# Fitting a nanobody to adenine phosphoribosyltransferase

This site on adenine phosphoribosyltransferase from the Parcubacteria group mixes small nonpolar patches with exposed backbone and charges of both signs. A binder has to cover the patches while giving any polar group it buries a substitute for water. Every structure and outcome here is predicted, and none rests on a binding measurement.

Target sequence: MGYKEVFPKKHTLLVVIHAESVAQANRNTGVAFANGADGVFLINHALSVRELFGIHRALRRKWPKFFIGLNCLGMRSGEMFGIIPKSVSGFWSDDAGIQENDPDPVAEASAAWKIRQERSDWRGIYFGGVAFKYQEKVSDPGRMAQLAMPYLDVVTTSGDRTGSPPTVGKMCALRASVGDFPIAIASGITPENVADYLPYTDCFLVATGVSMSFTELDRERVALLAKILK

Starting nanobody: QVQLQESGGGLVQAGGSLRLSCAKSGRGFSIEAMGWFRQAPGKEREFVAAINWGTGKTNYADSVKGRFTILRDKGMNTAYLQMNSLEPEDTAVYYCAAIALDPRTGRRKAFWGQGTQVTVSS

This is the structural model for those sequences.
């Protein structure tokens, strides 16, 4: 069940679908599958968690083996582990619960991990957000990643704004601090910039860089990025 | 066993220059990137510069752009940091890091040097 068992390639492409309906999610999953993505994440900007689970259930029937993960905006990791359906391939949280300035910086993350350990039926990959949108204020993003490692499967990070990539310096610091532990970027990656990150990053969670609109993937850009990561 | 050999630090007056070097020794890993970090007393460690080993593309912290240059010599498995126009604020321990891949397993590892003191006097 380790990351490399699920994603054996040097670099993994997971495209992000802003889910609206079963039809829209199915169409975009088809684009991802046909154009070389390794899987998808569904995000619920306008939908409830219950509605997102329904979309996932429908997609799992049509795509029994494809990686289909969820990011349930507004849900804490511990809440999600308690309810995540067992057929969900991965869970992505923007906040793994590491608080740099807290007297016990791992308190939330460790509590969530305990709930996950009690969910022996869920064997998916947990992408936990570390140093999201606080890059300029985080003094040592590598140290935060080290603190997080016991409580997630993939250290996942973003740039300082929606749609912005992290700096190469931040990614270098993360890689240097956690060795071969899996690292993902969750914002700002495009076919034009991805090469800058290849030494530091195992997985790319990509929305804007491969989309023609907020809700629709661009097949040509998915294929282009998949080819670079091949 | 892979090791990083650092050299080139020391004491220099403001406006002066130093060149740091970092050589990877040992077999079994291929370098994907090399770079430097620095840590001043009482401050957090910060990124300075990195070079992509395959492409030669460089990235710099804003505080050193235009003054520092990172270079690579692939034949010697060595990176260099040329530090010009040094300021007292550049005083720190400089740590070399290498990101390398075991081509047999596909696993990456990070290697760190022991650190080299750079002191810039006014």
């Amino acid at each position: 069940m380790g990351y490399k068992e699920v994603f054996p390639k040097k670099h993994t492409l997971l495209v992000v679908i802003h889910a609206e309906s079963v039809a829209q999610a199915n169409r975009n999953t088809g684009v991802a599958f046909a154009n070389g993505a390794d899987g998808v994440f569904l995000i619920n900007h306008a939908l409830s968690v219950r509605e997102l689970f329904g979309i996932h259930r429908a997609l799992r029937r049509k795509w029994p083996k494809f990686f289909i993960g969820l990011n349930c905006l507004g849900m804490r990791s511990g809440e999600m582990f308690g309810i995540i359906p067992k057929s969900v391939s991965g869970f992505w949280s923007d906040d793994a619960g590491i608080q740099e300035n807290d007297p016990d910086p791992v308190a939330e993350a460790s509590a969530a991990w305990k709930i996950r350990q009690e969910r022996s039926d869920w064997r998916g990959i947990y992408f936990g957000g570390v140093a999201f949108k606080y890059q300029e204020k985080v003094s040592d993003p590598g140290r935060m990643a080290q603190l997080a490692m016991p409580y997630l499967d993939v250290v996942t990070t973003s740039g300082d704004r929606t749609g912005s990539p992290p700096t190469v310096g931040k990614m270098c610091a993360l890689r240097a601090s956690v060795g071969d532990f899996p690292i993902a970027i969750a914002s700002g990656i495009t076919p034009e910039n991805v090469a800058d990150y290849l030494p530091y990053t195992d997985c790319f969670l990509v929305a804007t860089g491969v989309s023609m609109s907020f809700t629709e993937l661009d097949r040509e850009r998915v294929a282009l990025l998949a080819k670079i990561l091949k | 066993q892979v090791q990083l050999q650092e050299s080139g630090g020391g004491l220099v007056q403001a406006g002066g220059s130093l060149r740091l070097s970092c050589a990877k020794s040992g077999r079994g890993f291929s370098i994907e990137a090399m770079g430097w970090f620095r840590q001043a007393p009482g401050k957090e460690r910060e990124f300075v510069a990195a070079i992509n080993w395959g492409t030669g593309k460089t990235n710099y912290a804003d505080s050193v752009k235009g003054r520092f240059t990172i270079l690579r010599d692939k034949g010697m498995n060595t990176a260099y940091l040329q530090m010009n126009s040094l300021e007292p604020e550049d005083t720190a321990v400089y740590y070399c890091a290498a990101i390398a891949l075991d081509p047999r397993t596909g696993r990456r590892k990070a290697f760190w040097g022991q650190g080299t003191q750079v002191t810039v006097s006014s």

Numbering is sequential along each chain, without an antibody scheme. Residues belong to the nanobody unless labelled as the target's.

Initially, Ala33 and Ile99 meet target Tyr200, while framework Phe37 and Phe47 cover target Cys172. Ala110 and Trp112 rest on target Ala176. Lys57, Arg107 and Arg108 form salt bridges with target Asp196, Asp180 and Asp202, respectively. Each design is made from and compared with the current lead, beginning with this nanobody.

## CDR3 beside the target's helix and lysine loop

Swapping Ala110 to Tyr in CDR3 gives a design that is far inferior by the score. Alanine sits against target Ala176, whereas tyrosine lies against target Arg175 and Gly179. Arg107 also ends up near the like charge of target Lys4, suggesting that the ring displaces the loop.

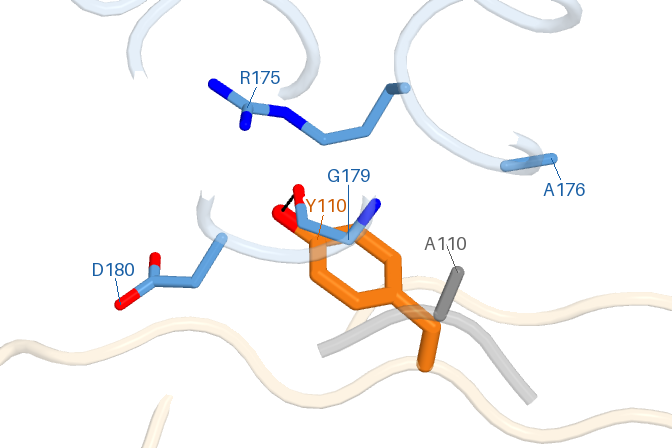
Ala110 to Tyr near target Arg175, Ala176 and Gly179, with the old side chain gray, the new one orange and target residues blue. Throughout, dashed lines are the polar contacts of just the one model drawn; the discussion ignores those that don't recur across predictions.

Leu101 to Ile, also in CDR3, comes out about level. A glancing touch on target Lys10 becomes fuller packing, with no evident benefit, so leucine stays.

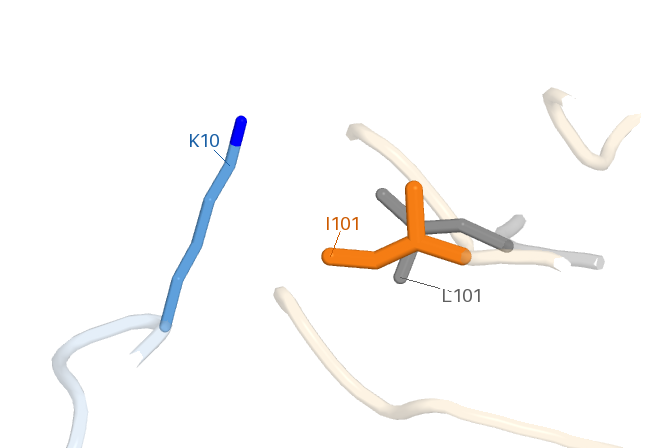
Leu101 to Ile beside target Lys10.

## Around target Pro199 and Tyr200

Ala33 to Val in CDR1, with Gly54 to Asp and Lys57 to Pro in CDR2, underperforms in silico. Valine still meets target Pro199 and Tyr200, and position 54 stays out of steady contact. Proline gives up the salt bridge to target Asp196, a plausible cost, though these swaps cannot be separated.

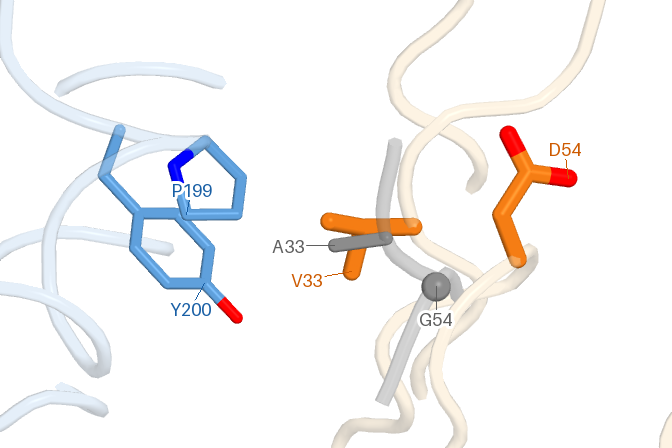
Ala33 to Val and Gly54 to Asp, with target Pro199 and Tyr200.

Combining Ala33 to Trp with the CDR3 swaps Ile99 to Trp and Arg107 to Gly underperforms heavily in silico. Trp33 extends to target Cys172 and Arg175, while Trp99 leaves target Tyr200 for target Gly179 and Asp180. The salt bridge from position 107 disappears, as does Arg108's hydrogen bond to target His11. The added bulk apparently fails to repay these losses.

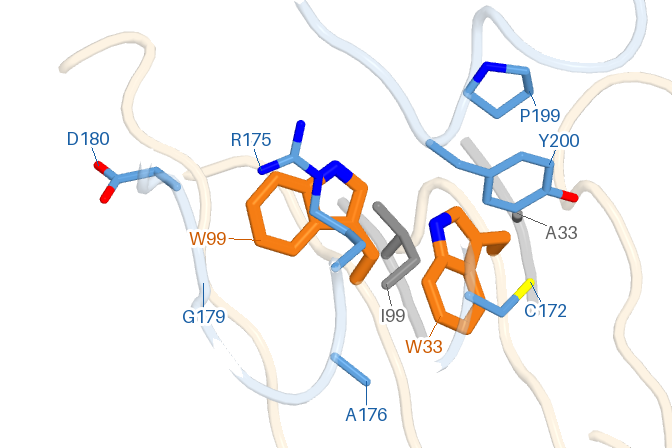
Ala33 to Trp and Ile99 to Trp among target Cys172, Arg175, Asp180 and Tyr200.

A design with Asn52 to Ser in CDR2, plus Ile99 to Lys and Gly106 to Arg in CDR3, is far inferior by the score. No reliable binding arrangement emerges. Asn52 and Gly106 only graze the target in the current lead, but Ile99 lies against target Arg175 and Tyr200, where a positive charge may be unwelcome.

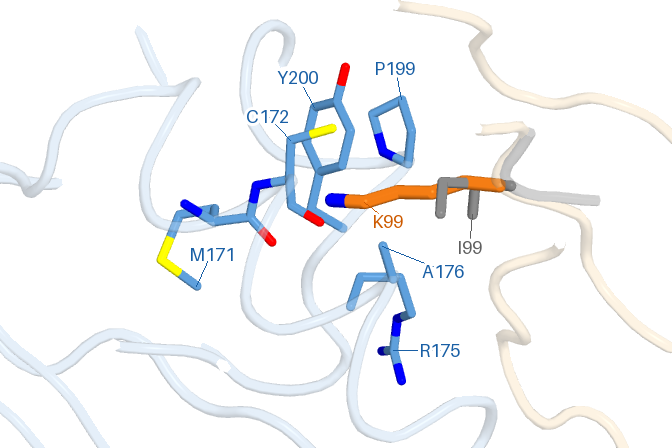
Ile99 to Lys laid onto the earlier pose, near target Arg175 and Tyr200.

Asn52 to Thr, Ile99 to Glu and Gly106 to Leu together underperform by a wide margin in silico. Placement is again uncertain. Glutamate could in principle pair with target Arg175, so these designs hint that position 99 needs nonpolar character, although the accompanying swaps may contribute.

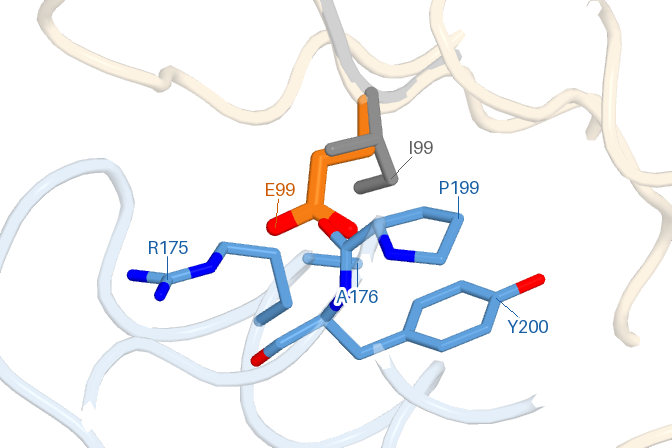
Ile99 to Glu laid onto the earlier pose, near target Arg175 and Tyr200.

## Target Lys4 to Lys10, and the nanobody's alanines

Gly106 to Ser outperforms the current lead in silico. Where glycine only brushes target Lys4, serine hydrogen-bonds to it through its own backbone and rests against target Lys10. Serine is less flexible and may steady the loop. This swap carries forward.

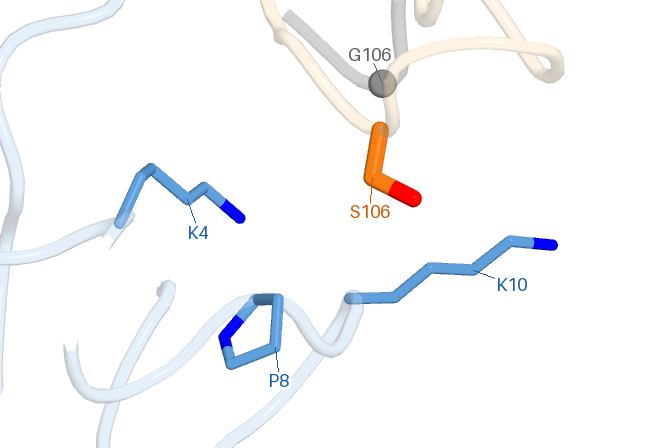
Gly106 to Ser beside target Lys4, Pro8 and Lys10.

With Ala110 to Trp, the design is far inferior by the score. The indole reaches target Arg175 as well as target Ala176, but Trp112 loses its hydrogen bond to the latter's backbone, and Ser106 loses its bond to target Lys4. Bulk here seems to disturb contacts along the loop.

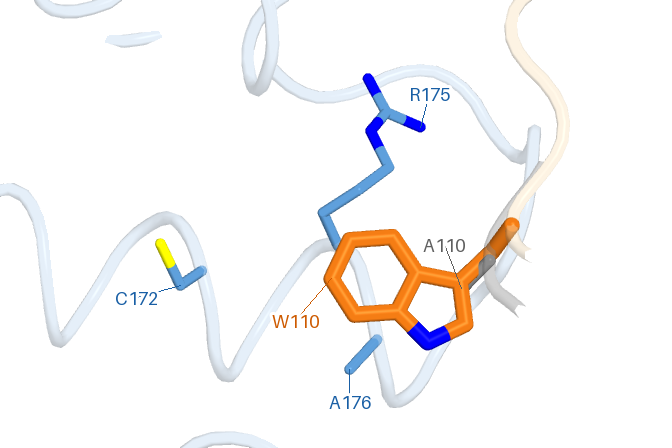
Ala110 to Trp near target Cys172, Arg175 and Ala176.

Pairing Ala33 to Pro with Arg107 to Ser underperforms severely in silico. The complex cannot be modelled with confidence. Proline may distort CDR1 beside target Pro199, and serine cannot replace the salt bridge to target Asp180, so either could be responsible.

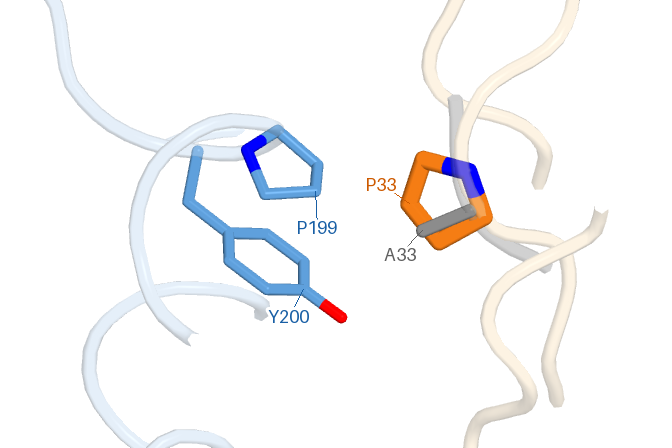
Ala33 to Pro with target Pro199 and Tyr200.

Ala110 to Thr is inferior by the score. Threonine stays against target Ala176 and adds a hydrogen bond to the backbone of target Arg175, but Trp112's bond to the target backbone is lost. The exchange appears unfavorable.

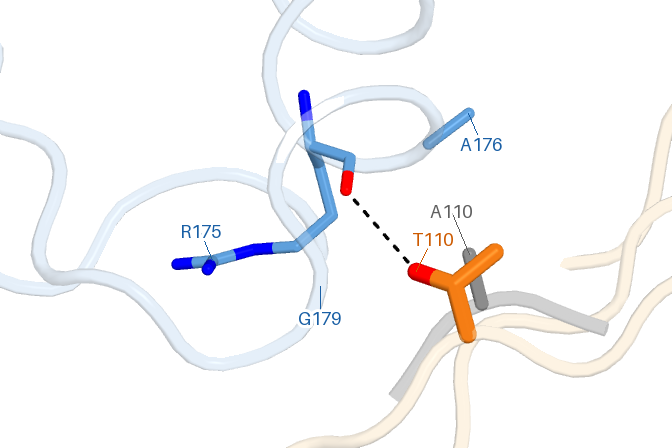
Ala110 to Thr beside target Arg175, Ala176 and Gly179.

## Along CDR3 and across to CDR2

Ala100 to Leu, Ser106 to His and Lys109 to Arg, all in CDR3, are together superior by the score. His106 keeps the bond to target Lys4, adds one to the backbone of target Pro8, and lies along target Lys9 and Lys10. Unlike the lysine, Arg109 settles against target Gly179 and Asp180, while position 100 still has no steady partner. Arg108's backbone also gains a bond to target Arg175. Broader coverage may explain the gain, but no swap is isolated. All three join the current lead.

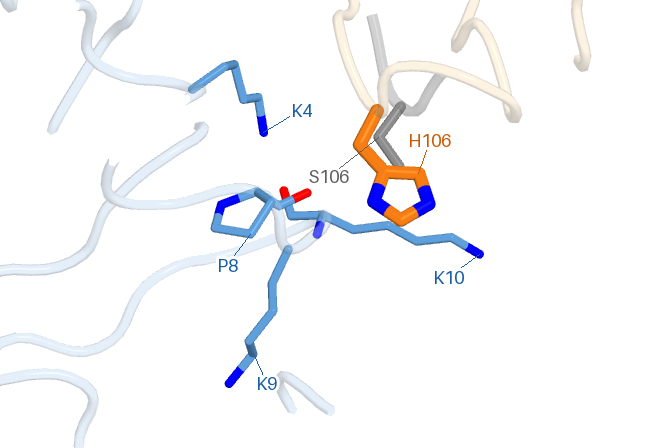
Ser106 to His along target Lys4, Pro8, Lys9 and Lys10.

Lys57 to Asn and Asn59 to Leu in CDR2, with Ala110 to Val, leave the score essentially unchanged. The salt bridge to target Asp196 becomes a hydrogen bond, Leu59 spreads from target Val168 to target Gly169, and Val110 shifts to target Arg175 and Gly179. CDR2 gains packing while the framework phenylalanines lose some, so the effects may cancel. None is kept.

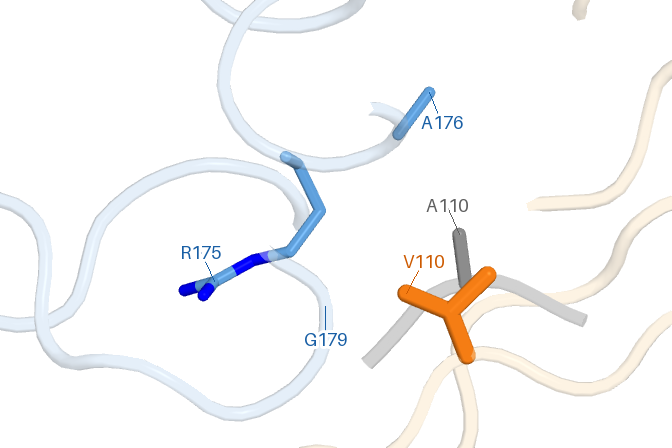
Ala110 to Val near target Arg175, Ala176 and Gly179.

Ile99 to Val with His106 to Tyr roughly ties the current lead, which stays. Valine preserves the contacts with target Arg175 and Tyr200. Tyrosine covers the same lysines as histidine without bonding to target Pro8, suggesting that this bond is dispensable.

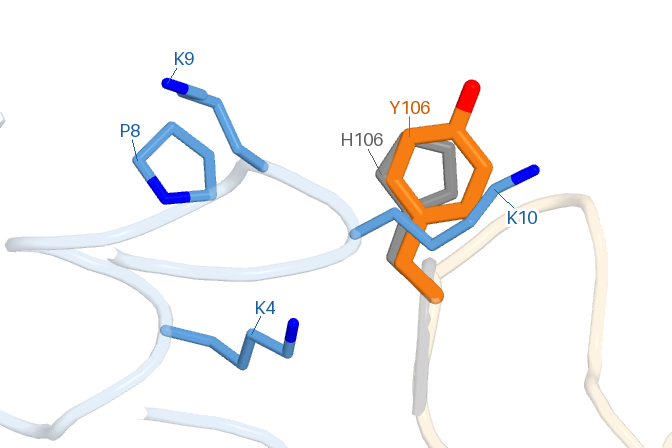
His106 to Tyr beside target Lys4, Pro8, Lys9 and Lys10.

In CDR2, Gly54 to Arg plus Thr58 to Ala outperforms in silico, and both swaps carry forward. Neither original residue has a steady target contact. Arg54 only skims target Ala195 and Ala58 stays clear, so the contacts do not explain the gain.

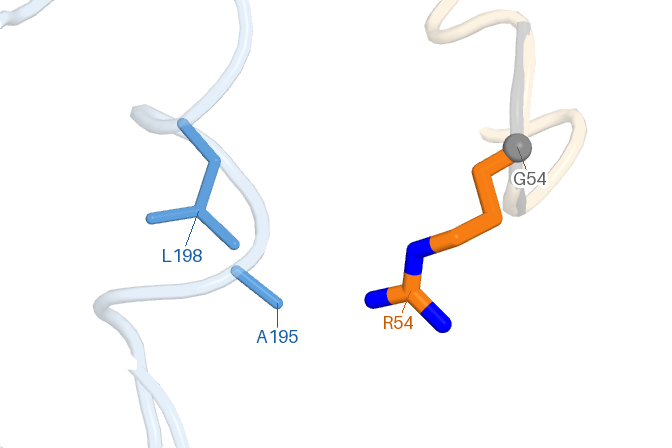
Gly54 to Arg near target Ala195 and Leu198.

Ser30 to Glu in CDR1, alongside Ile99 to Val and His106 to Tyr, makes little difference to the score. Glu30 brings an opposite charge toward target Lys10 but hardly reaches it. Valine again holds isoleucine's contacts, and tyrosine trades the bond to target Pro8 for packing. The current lead stands.

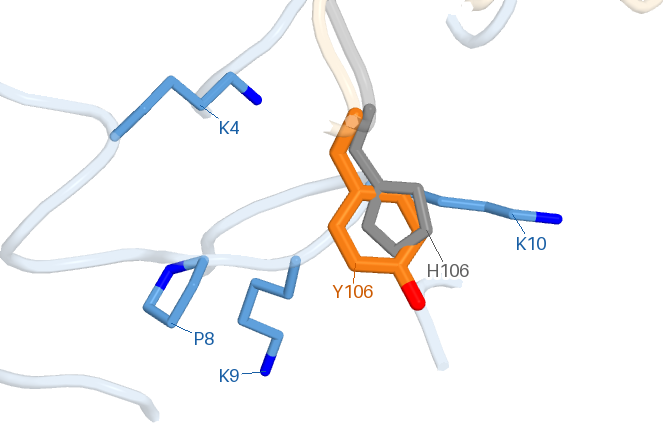
His106 to Tyr with target Lys4, Pro8, Lys9 and Lys10.

## Between target His11 and Asp202

Asn52 to Ile with Arg108 to Ser in CDR3 is far inferior by the score. In the current lead, Arg108 pairs with target Asp202, hydrogen-bonds to target His11 and the backbones of target Lys10 and Thr201, and lies against target Arg175 and Tyr200. Serine manages only a bond to target Lys10, and His106 loses its hydrogen bonds too. Ile52 exchanges a bond to the backbone of target Ala195 for packing against target Asp196 and Pro199. Losing the arginine network is probably the larger cost.

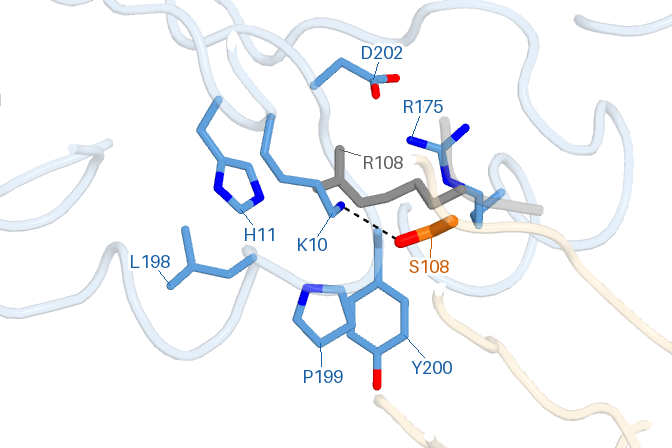
Arg108 to Ser among target Lys10, His11, Arg175, Tyr200 and Asp202.

Ala50 to Gly and Asn52 to Asp in CDR2, with Arg108 to Gly, greatly underperform in silico. No dependable pose results. Gly108 has no side chain to sustain the network, Asp52 may be repelled by target Asp196, and Gly50 drops a methyl group near target Cys172 and Tyr200. Their separate effects are unknown.

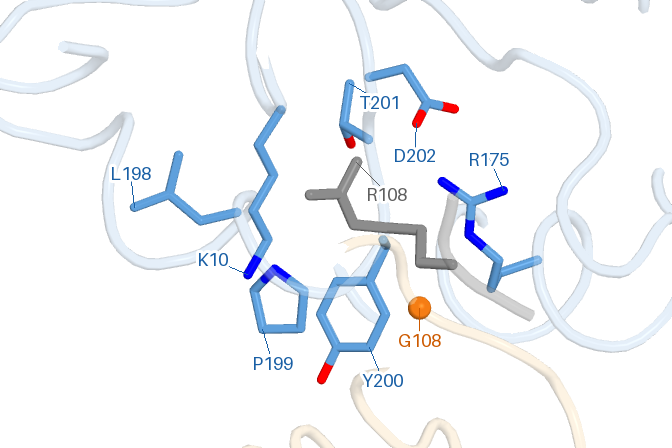
Arg108 to Gly with target Lys10, Arg175, Thr201 and Asp202.

## The whole interface

The best design carries Gly54 to Arg, Thr58 to Ala, Ala100 to Leu, Gly106 to His and Lys109 to Arg. It is far superior to the start by the score, and its interface is confidently predicted.

Final sequence: QVQLQESGGGLVQAGGSLRLSCAKSGRGFSIEAMGWFRQAPGKEREFVAAINWRTGKANYADSVKGRFTILRDKGMNTAYLQMNSLEPEDTAVYYCAAILLDPRTHRRRAFWGQGTQVTVSS

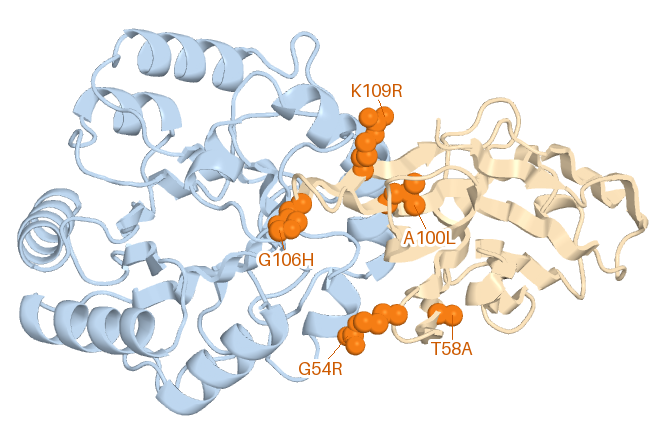
The final complex, with the target pale blue, the nanobody pale orange and side chains that differ from the start as orange spheres.

The predictions favor a long, positive hydrogen-bond donor at position 108, where arginine links target His11 and Asp202. Around target Tyr200, they favor alanine at 33 and isoleucine or valine at 99. These preferences are inferred from combined swaps, as is the case for keeping Arg107 near target Asp180. Position 106 benefits from serine over glycine, and it also accommodates histidine or tyrosine along the target's lysines.

Against the target helix, the models favor a small Ala110, with Trp112 bonded to the backbone of target Ala176 and the framework phenylalanines nearby. Threonine at 110 is a setback, and valine breaks even in the one combination tried. The predictions argue most against aromatic rings at 110, and against designs that put charge or bulk at 99 or remove Arg107 or Arg108.